The starting design was a 63-residue minibinder that laid two helices and a loop against the damage-inducible protein DinB from Thermaceae.

Target sequence: MNDSILEALLDSYARNNAILLNLLQALPEGGLDAQVLEGSPSIAQQYAHMQQTRLFWLGQVAPEFATGMNQLFRQAGEEWVAERETACIEQALNQSAHAVCEAVRDRLHTGQAMQGPHASYDHPILLLQHLLWHEGYHVGQIKLALKATGYSMPEEVEEKAIWSQWRTEVW

Starting binder: STVELTPSERRMVKIMAAEATEEQVGQIVIFVDLEFGGLLGMSDDTKESVRELALQTIRERDA

Co-folded model of the target and the binder:
Amino acid sequence: MNDSILEALLDSYARNNAILLNLLQALPEGGLDAQVLEGSPSIAQQYAHMQQTRLFWLGQVAPEFATGMNQLFRQAGEEWVAERETACIEQALNQSAHAVCEAVRDRLHTGQAMQGPHASYDHPILLLQHLLWHEGYHVGQIKLALKATGYSMPEEVEEKAIWSQWRTEVW
Amino acid sequence: STVELTPSERRMVKIMAAEATEEQVGQIVIFVDLEFGGLLGMSDDTKESVRELALQTIRERDA
Repeated sequence: MNDSILEALLDSYARNNAILLNLLQALPEGGLDAQVLEGSPSIAQQYAHMQQTRLFWLGQVAPEFATGMNQLFRQAGEEWVAERETACIEQALNQSAHAVCEAVRDRLHTGQAMQGPHASYDHPILLLQHLLWHEGYHVGQIKLALKATGYSMPEEVEEKAIWSQWRTEVW
Repeated sequence: STVELTPSERRMVKIMAAEATEEQVGQIVIFVDLEFGGLLGMSDDTKESVRELALQTIRERDA
């Protein structure tokens, strides 16, 4: 793969991760508890799940890059509780995003297969695209959960947090 | 009494349970709920089916 194309793809995932961080910082007070309906996943659970999913698939196909990672679900009796401290969530998202990018870079550089006991990716970039798409899926649910609580994010805040990561609009 | 899981749900539960301890079954339930439960999440009955399949898989592995 051309190095400039690889760096652009890795940069696009970094921008995706920045969207998650920006949205987290823009949540209203109590926003991490928001749900679409009672009993549905909270925003905190969705953030923890996105990070858990990064680590699960990375652990399957490039386990040396998944060691020593922060965990965002903690056991409390028989329940598993999502992390609620913004700084801890940010640290875990940054940590896991870096690990995913380094694994993809390594496998493209070495030509080593991106596969494990229960999963494979035909190309290392497919791990990157799978996680990017999966996280976009959950961002959609996060926005619906906020709307269900009556919160209306100002357009300027949403544009800065999300859309400006992809494009500059010229008027 | 428990809800029958889809093939995709069953496969994911079995993959995760293959490497899990019984203490981690709750973690599997949360993962599968978030992955397959959609906007509304899984019902309690479906979550119980996930828990039962995960425990069954671990115990069969260890038998």

On the binder's first helix, Met12, Ile15 and Met16 gathered around target Phe56. Its second helix ran from target Trp80 to His49, with binder Phe31 and Leu34 packed along the way and Glu35 hydrogen-bonded to target His49 and His134. The following loop reached target Leu37, Gln141 and Leu144. All structures and outcomes here were computed, and none was measured in an assay.

## Trial 1

In p.Gln27Ala/p.Leu34Ser/p.Gly41Asn, the binder's glutamine had touched target Trp80, its leucine Pro41, Gln45, Gln46 and His49, and its glycine, faintly, Ser40 and Pro41. With these installed, the model predicted an inferior binder. Ala27 kept its contact and Asn41 hydrogen-bonded to target Gly39, but Ser34 retained only target His49, so lost packing may have outweighed the new bonds.

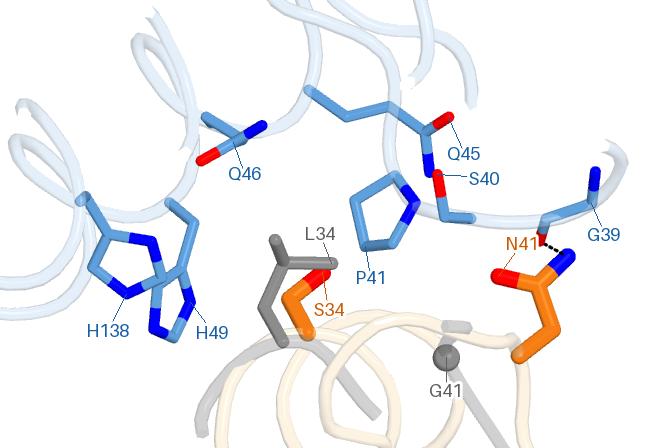
Mutations p.Leu34Ser/p.Gly41Asn, with old side chains gray, new ones orange, and target residues including Gly39, Pro41 and His49 blue. Here and below, any dashes link polar atoms that lie close in one sampled model; the text counts only contacts that most of the models share.

## Trial 2

Before p.Met12Asn/p.Ile15Ser/p.Gln24Tyr, the methionine lay against target Phe56 and Trp57, the isoleucine met Phe56 and His118, and the glutamine grazed Trp80. Predicted binding was impaired. Binder Tyr24 and Gln27 gained hydrogen bonds to target Gln52, but positions 12 and 15 both left Phe56. Small polar groups probably covered that aromatic patch poorly.

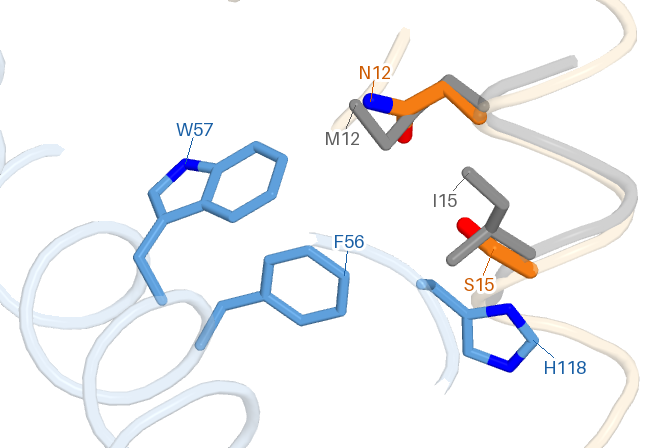
Mutations p.Met12Asn/p.Ile15Ser beside target Phe56, Trp57 and His118.

## Trial 3

The single mutation p.Ile15Thr replaced the isoleucine against target Phe56 and His118. The modelled hold was looser than in the best design so far. Threonine kept both partners but, being smaller and more polar, likely buried them less well.

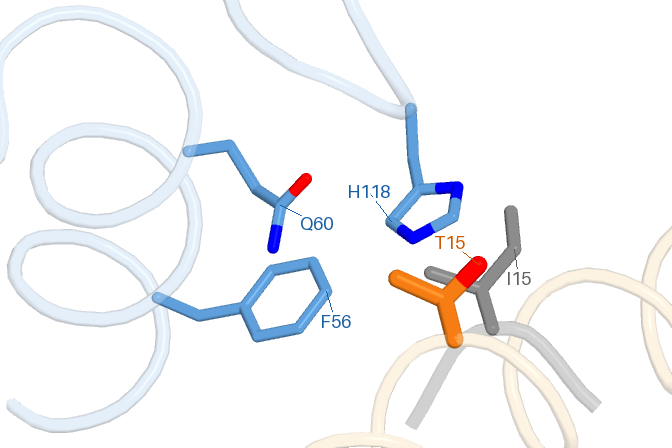
Mutation p.Ile15Thr with target Phe56, Gln60 and His118.

## Trial 4

In the loop, p.Leu39His/p.Gly41Gln replaced the leucine on target Gln141 and Leu144 and the glycine near Ser40 and Pro41. Computed binding was judged worse. His39 met target Val36 instead, Gln41 touched target Gly39, and binder Leu40 lost target Leu37, suggesting a less well seated loop.

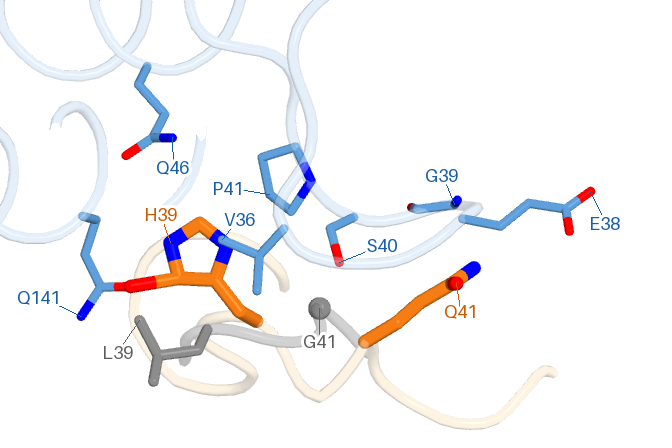
Mutations p.Leu39His/p.Gly41Gln near target Val36, Gly39 and Gln141.

## Trial 5

Next, p.Glu23Asp/p.Leu34Lys/p.Leu39Ile changed a glutamate skimming target Gln75 and Trp80, and the leucines by target His49 and Leu144. Predicted association was disfavored. Lys34 lost target Gln46, while Ile39 traded target Leu144 for Val36 and a backbone hydrogen bond to Ser40. Confining a charge at position 34 may have been costly, though this was not isolated.

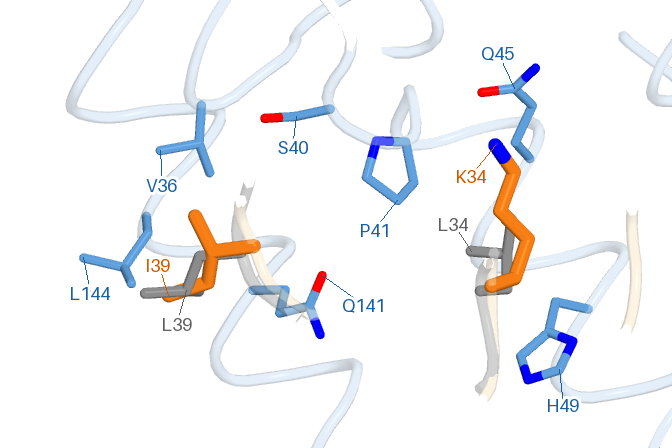
Mutations p.Leu34Lys/p.Leu39Ile among target Val36, Pro41, His49 and Gln141.

## Trial 6

With p.Met16Phe, a ring replaced a methionine resting on target Phe56. The target was expected to be bound about as well as before. Phe16 kept the same partner, so either hydrophobic side chain apparently served.

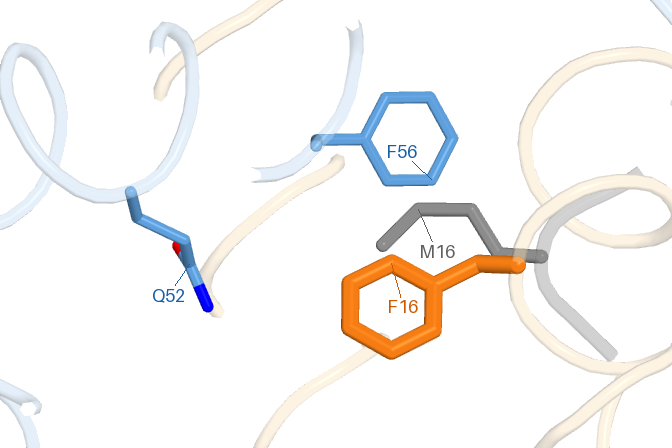
Mutation p.Met16Phe beside target Gln52 and Phe56.

## Trial 7

The mutation p.Glu23Gln removed a charge at the fringe of target Gln75 and Trp80. The prediction was an equivalent binder. Gln23 stayed just as peripheral, which suggested that the charge mattered little.

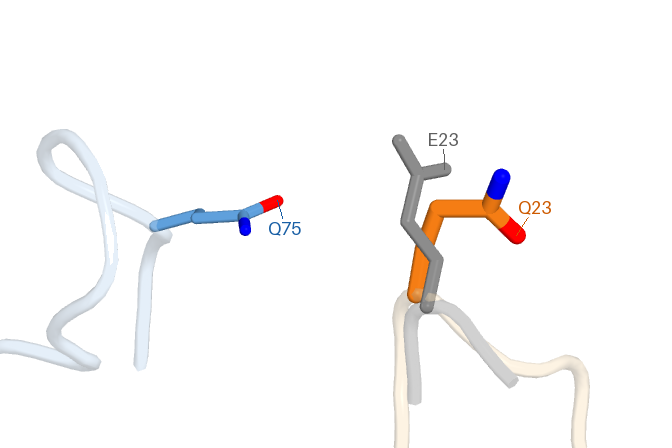
Mutation p.Glu23Gln near target Gln75.

## Trial 8

In p.Met12Gln, an amide replaced the methionine on target Phe56 and Trp57. Modelled binding was preserved. Gln12 only brushed those rings, so this packing seemed dispensable. The starting design remained the best design so far.

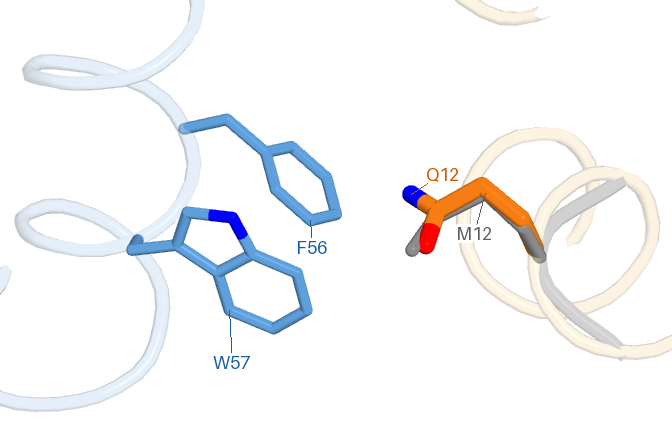
Mutation p.Met12Gln with target Phe56 and Trp57.

## Trial 9

The set p.Ile15Ser/p.Glu19Asn/p.Glu35Leu altered the isoleucine on target Phe56 and His118, a glutamate grazing His118, and the glutamate bonded to His49 and His134. Predicted binding was severely impaired. Ser15 lost target Phe56, Asn19 had no lasting partner, and Leu35 made neither hydrogen bond. Losing nonpolar and polar anchors together probably explained the large drop.

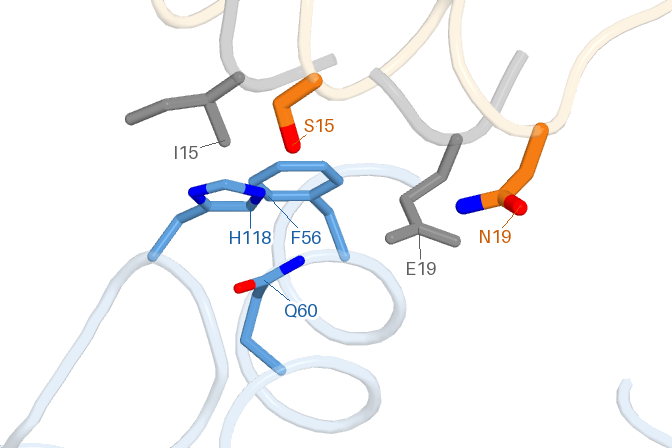
Mutations p.Ile15Ser/p.Glu19Asn near target Phe56, Gln60 and His118.

## Trial 10

With p.Ile15His/p.Glu23Asn/p.Phe31Ser, the same isoleucine and the fringe glutamate changed alongside the phenylalanine spanning target His49, Gln52, Thr53 and Phe56. The computed hold was far looser. The binder could not be placed reliably, so its contacts were unknown. Removing a central aromatic ring was one plausible cause.

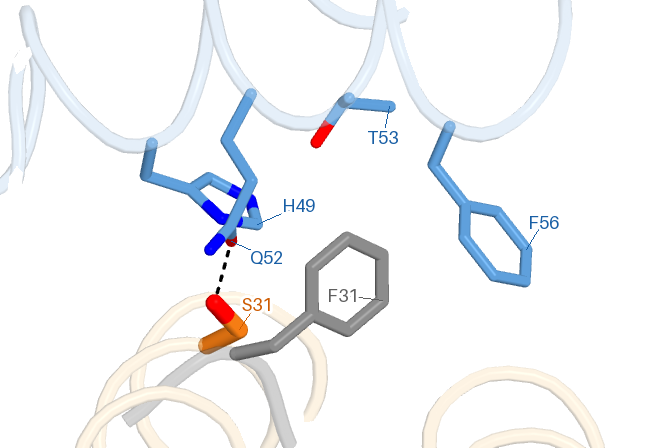
Mutation p.Phe31Ser with target His49, Gln52, Thr53 and Phe56.

## Trial 11

Before p.Ala18Met/p.Ile30Ala/p.Leu39Arg, the alanine brushed target His118, the isoleucine lay on Phe73 and Trp80, and the leucine met Gln141 and Leu144. Predicted binding was judged much worse. No trustworthy arrangement emerged, so contacts could not distinguish among added bulk, lost packing and a new charge.

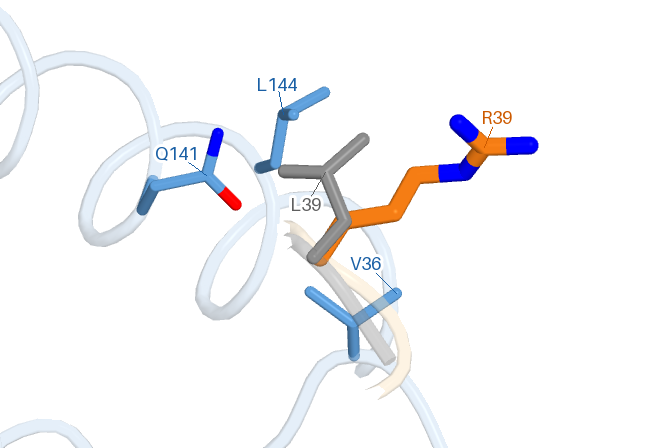
Mutation p.Leu39Arg with target Val36, Gln141 and Leu144.

## Trial 12

The mutation p.Leu34Ile reshaped the side chain against target Pro41, Gln45, Gln46 and His49. Modelled association was favored, and this became the best design so far. Ile34 kept all but Gln46. Binder Ala18 and Leu39 gained target His118 and Val36 respectively, while Leu40 lost target Leu37. A subtle reseating may have helped, but the contacts gave no clear explanation.

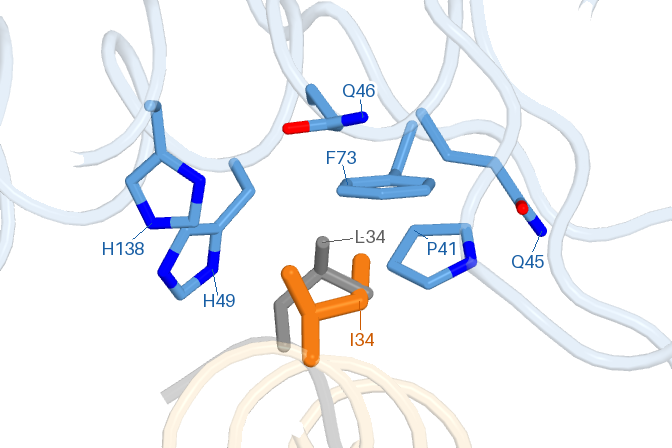
Mutation p.Leu34Ile among target Pro41, Gln45, Gln46 and His49.

## Trial 13

On that background, p.Ile15Leu/p.Gln27Leu replaced the isoleucine on target Phe56 and His118 and the glutamine on Trp80. The target was predicted to be bound better, and both mutations were carried forward. Leu15 added target Trp57, Leu27 added target Phe73, and binder Glu23 gained a backbone hydrogen bond with Trp80. Either leucine, or both, may have covered the aromatic surfaces more fully.

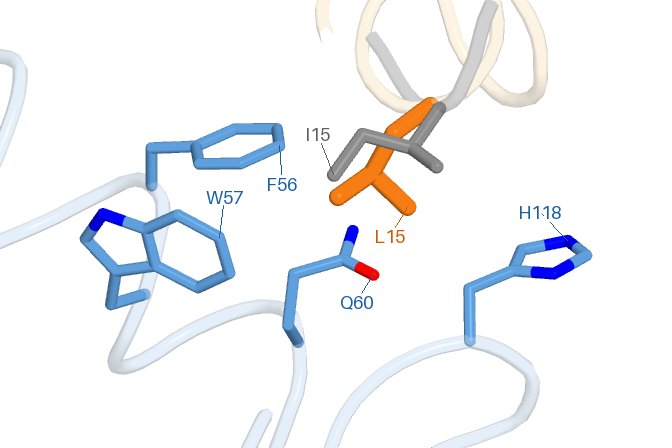
Mutation p.Ile15Leu beside target Phe56, Trp57 and His118.

## Trial 14

In p.Met16Val/p.Leu27Tyr, the methionine had touched target Phe56, and the leucine Phe73 and Trp80. With these installed, the model predicted a far inferior binder. Those contacts survived, and Tyr27 even hydrogen-bonded to target Gln52, but binder Glu23 lost its bond to Trp80. Tyrosine's bulk may have shifted the helix, or valine may have fitted poorly.

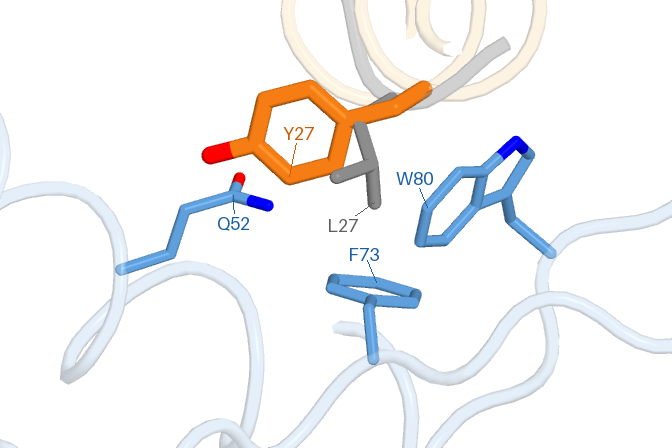
Mutation p.Leu27Tyr among target Gln52, Phe73 and Trp80.

## Trial 15

Then p.Asp33Asn/p.Ile34Leu/p.Leu39Pro changed an aspartate with no stable partner, the isoleucine on target Pro41, Gln45 and His49, and a leucine by then touching only target Val36. Computed binding was improved, and all three were kept. Pro39 reached target Gln141 and Leu144, Leu34 exchanged target Gln45 for Gln46, and Asn33 grazed target Pro41. Binder Phe31 and Leu40 picked up target Phe56 and Val36 respectively. Proline may have stiffened the loop usefully, though no mutation could be credited alone.

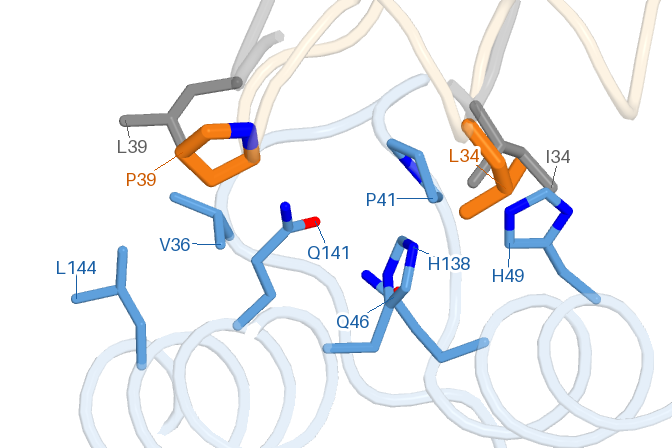
Mutations p.Ile34Leu/p.Leu39Pro with target Pro41, His49, Gln141 and Leu144.

## Trial 16

Before p.Arg11Ser/p.Glu23Ala/p.Leu40Val, the arginine had no regular contact, the glutamate had its backbone bond with target Trp80, and the leucine met target Val36 and Leu37. The predicted hold was neither firmer nor looser, and the variant was set aside. Ala23 kept the bond, which apparently needed no glutamate side chain. Val40 retained Leu37 and gained a backbone hydrogen bond to target Ser40, perhaps offsetting the loss of Val36.

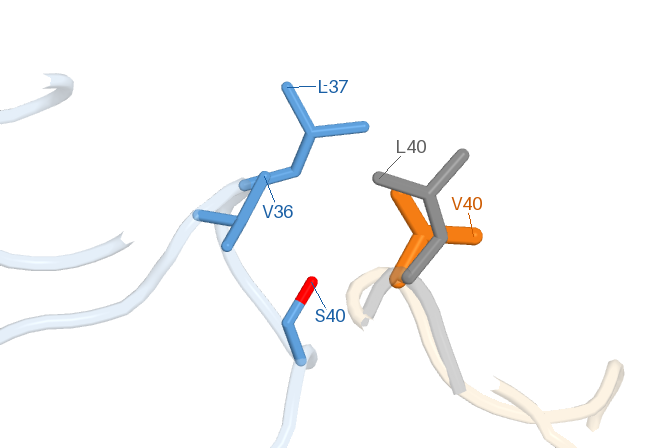
Mutation p.Leu40Val near target Val36, Leu37 and Ser40.

## Trial 17

The pair p.Leu15Met/p.Gln24Tyr replaced the leucine on target Phe56, Trp57, Gln60 and His118 and a glutamine now resting on Trp80. Modelled binding was judged equivalent, so neither was kept. Met15 held all but Gln60, and Tyr24 stayed on Trp80. Methionine probably supplied nonpolar cover much like leucine's.

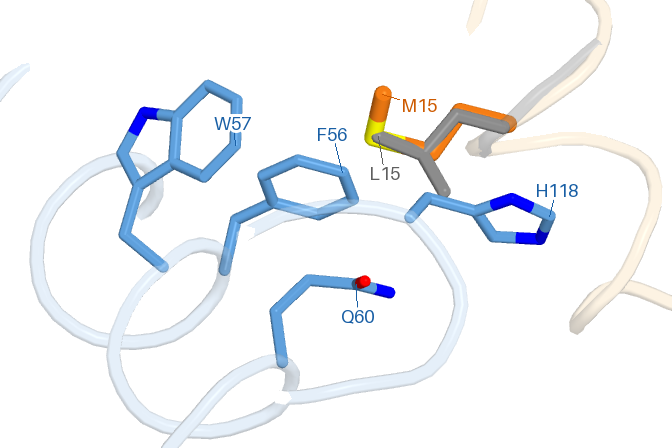
Mutation p.Leu15Met beside target Phe56, Trp57, Gln60 and His118.

## Trial 18

In p.Glu23Phe/p.Gln24Ile/p.Gly26Tyr, all three old residues bordered target Trp80, through a backbone bond, packing and a glancing touch respectively. Predicted association was strongly disfavored. Ile24 still met Trp80, but the new rings scarcely engaged the target, the backbone bond vanished, and binder Phe31 lost target Phe56. The added bulk may have displaced the helix.

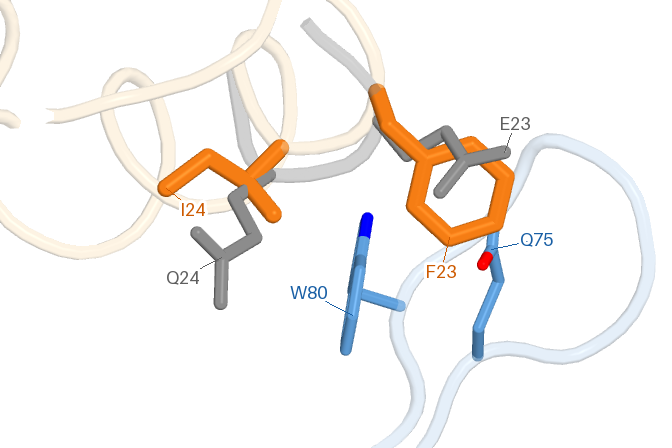
Mutations p.Glu23Phe/p.Gln24Ile near target Gln75 and Trp80.

## The overall best design

The design from trial 15 ranked highest, with predicted binding far better than at the start. It carried p.Ile15Leu/p.Gln27Leu/p.Asp33Asn/p.Leu39Pro, position 34 having returned to leucine.

Final binder: STVELTPSERRMVKLMAAEATEEQVGLIVIFVNLEFGGPLGMSDDTKESVRELALQTIRERDA

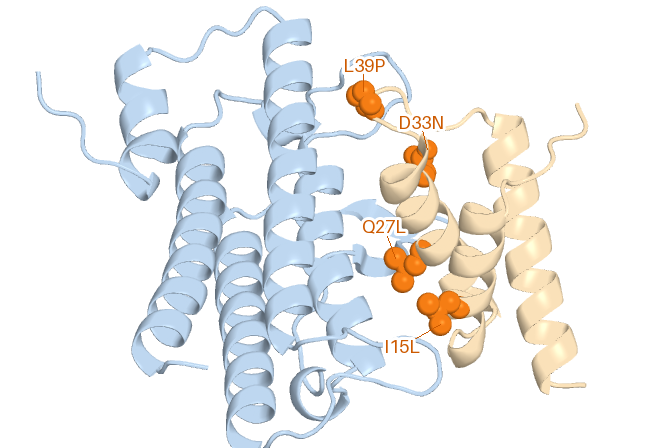
The final complex, with the target pale blue, the binder pale orange, and side chains that differ from the start as orange spheres.

The predictions favored nonpolar cover for two aromatic patches: leucine or methionine at binder position 15 against target Phe56 and Trp57, and binder Leu27 and Ile30 against target Phe73 and Trp80. Around target His49, the leading designs kept binder Phe31, leucine or isoleucine at 34, and Glu35 as a hydrogen-bond partner, although positions 30, 31 and 35 were never changed alone. In the loop, the preferred combination set Pro39 against target Gln141 and Leu144, with an aliphatic residue at 40.

Binder positions 12, 16 and 23 each tolerated a modest substitution. The predictions argued against small polar residues at 15 and, from combined mutations only, against shrinking 30 or 31, making 34 or 39 polar or charged, removing the hydrogen bonds at 35, or crowding rings into 23, 26 and 27.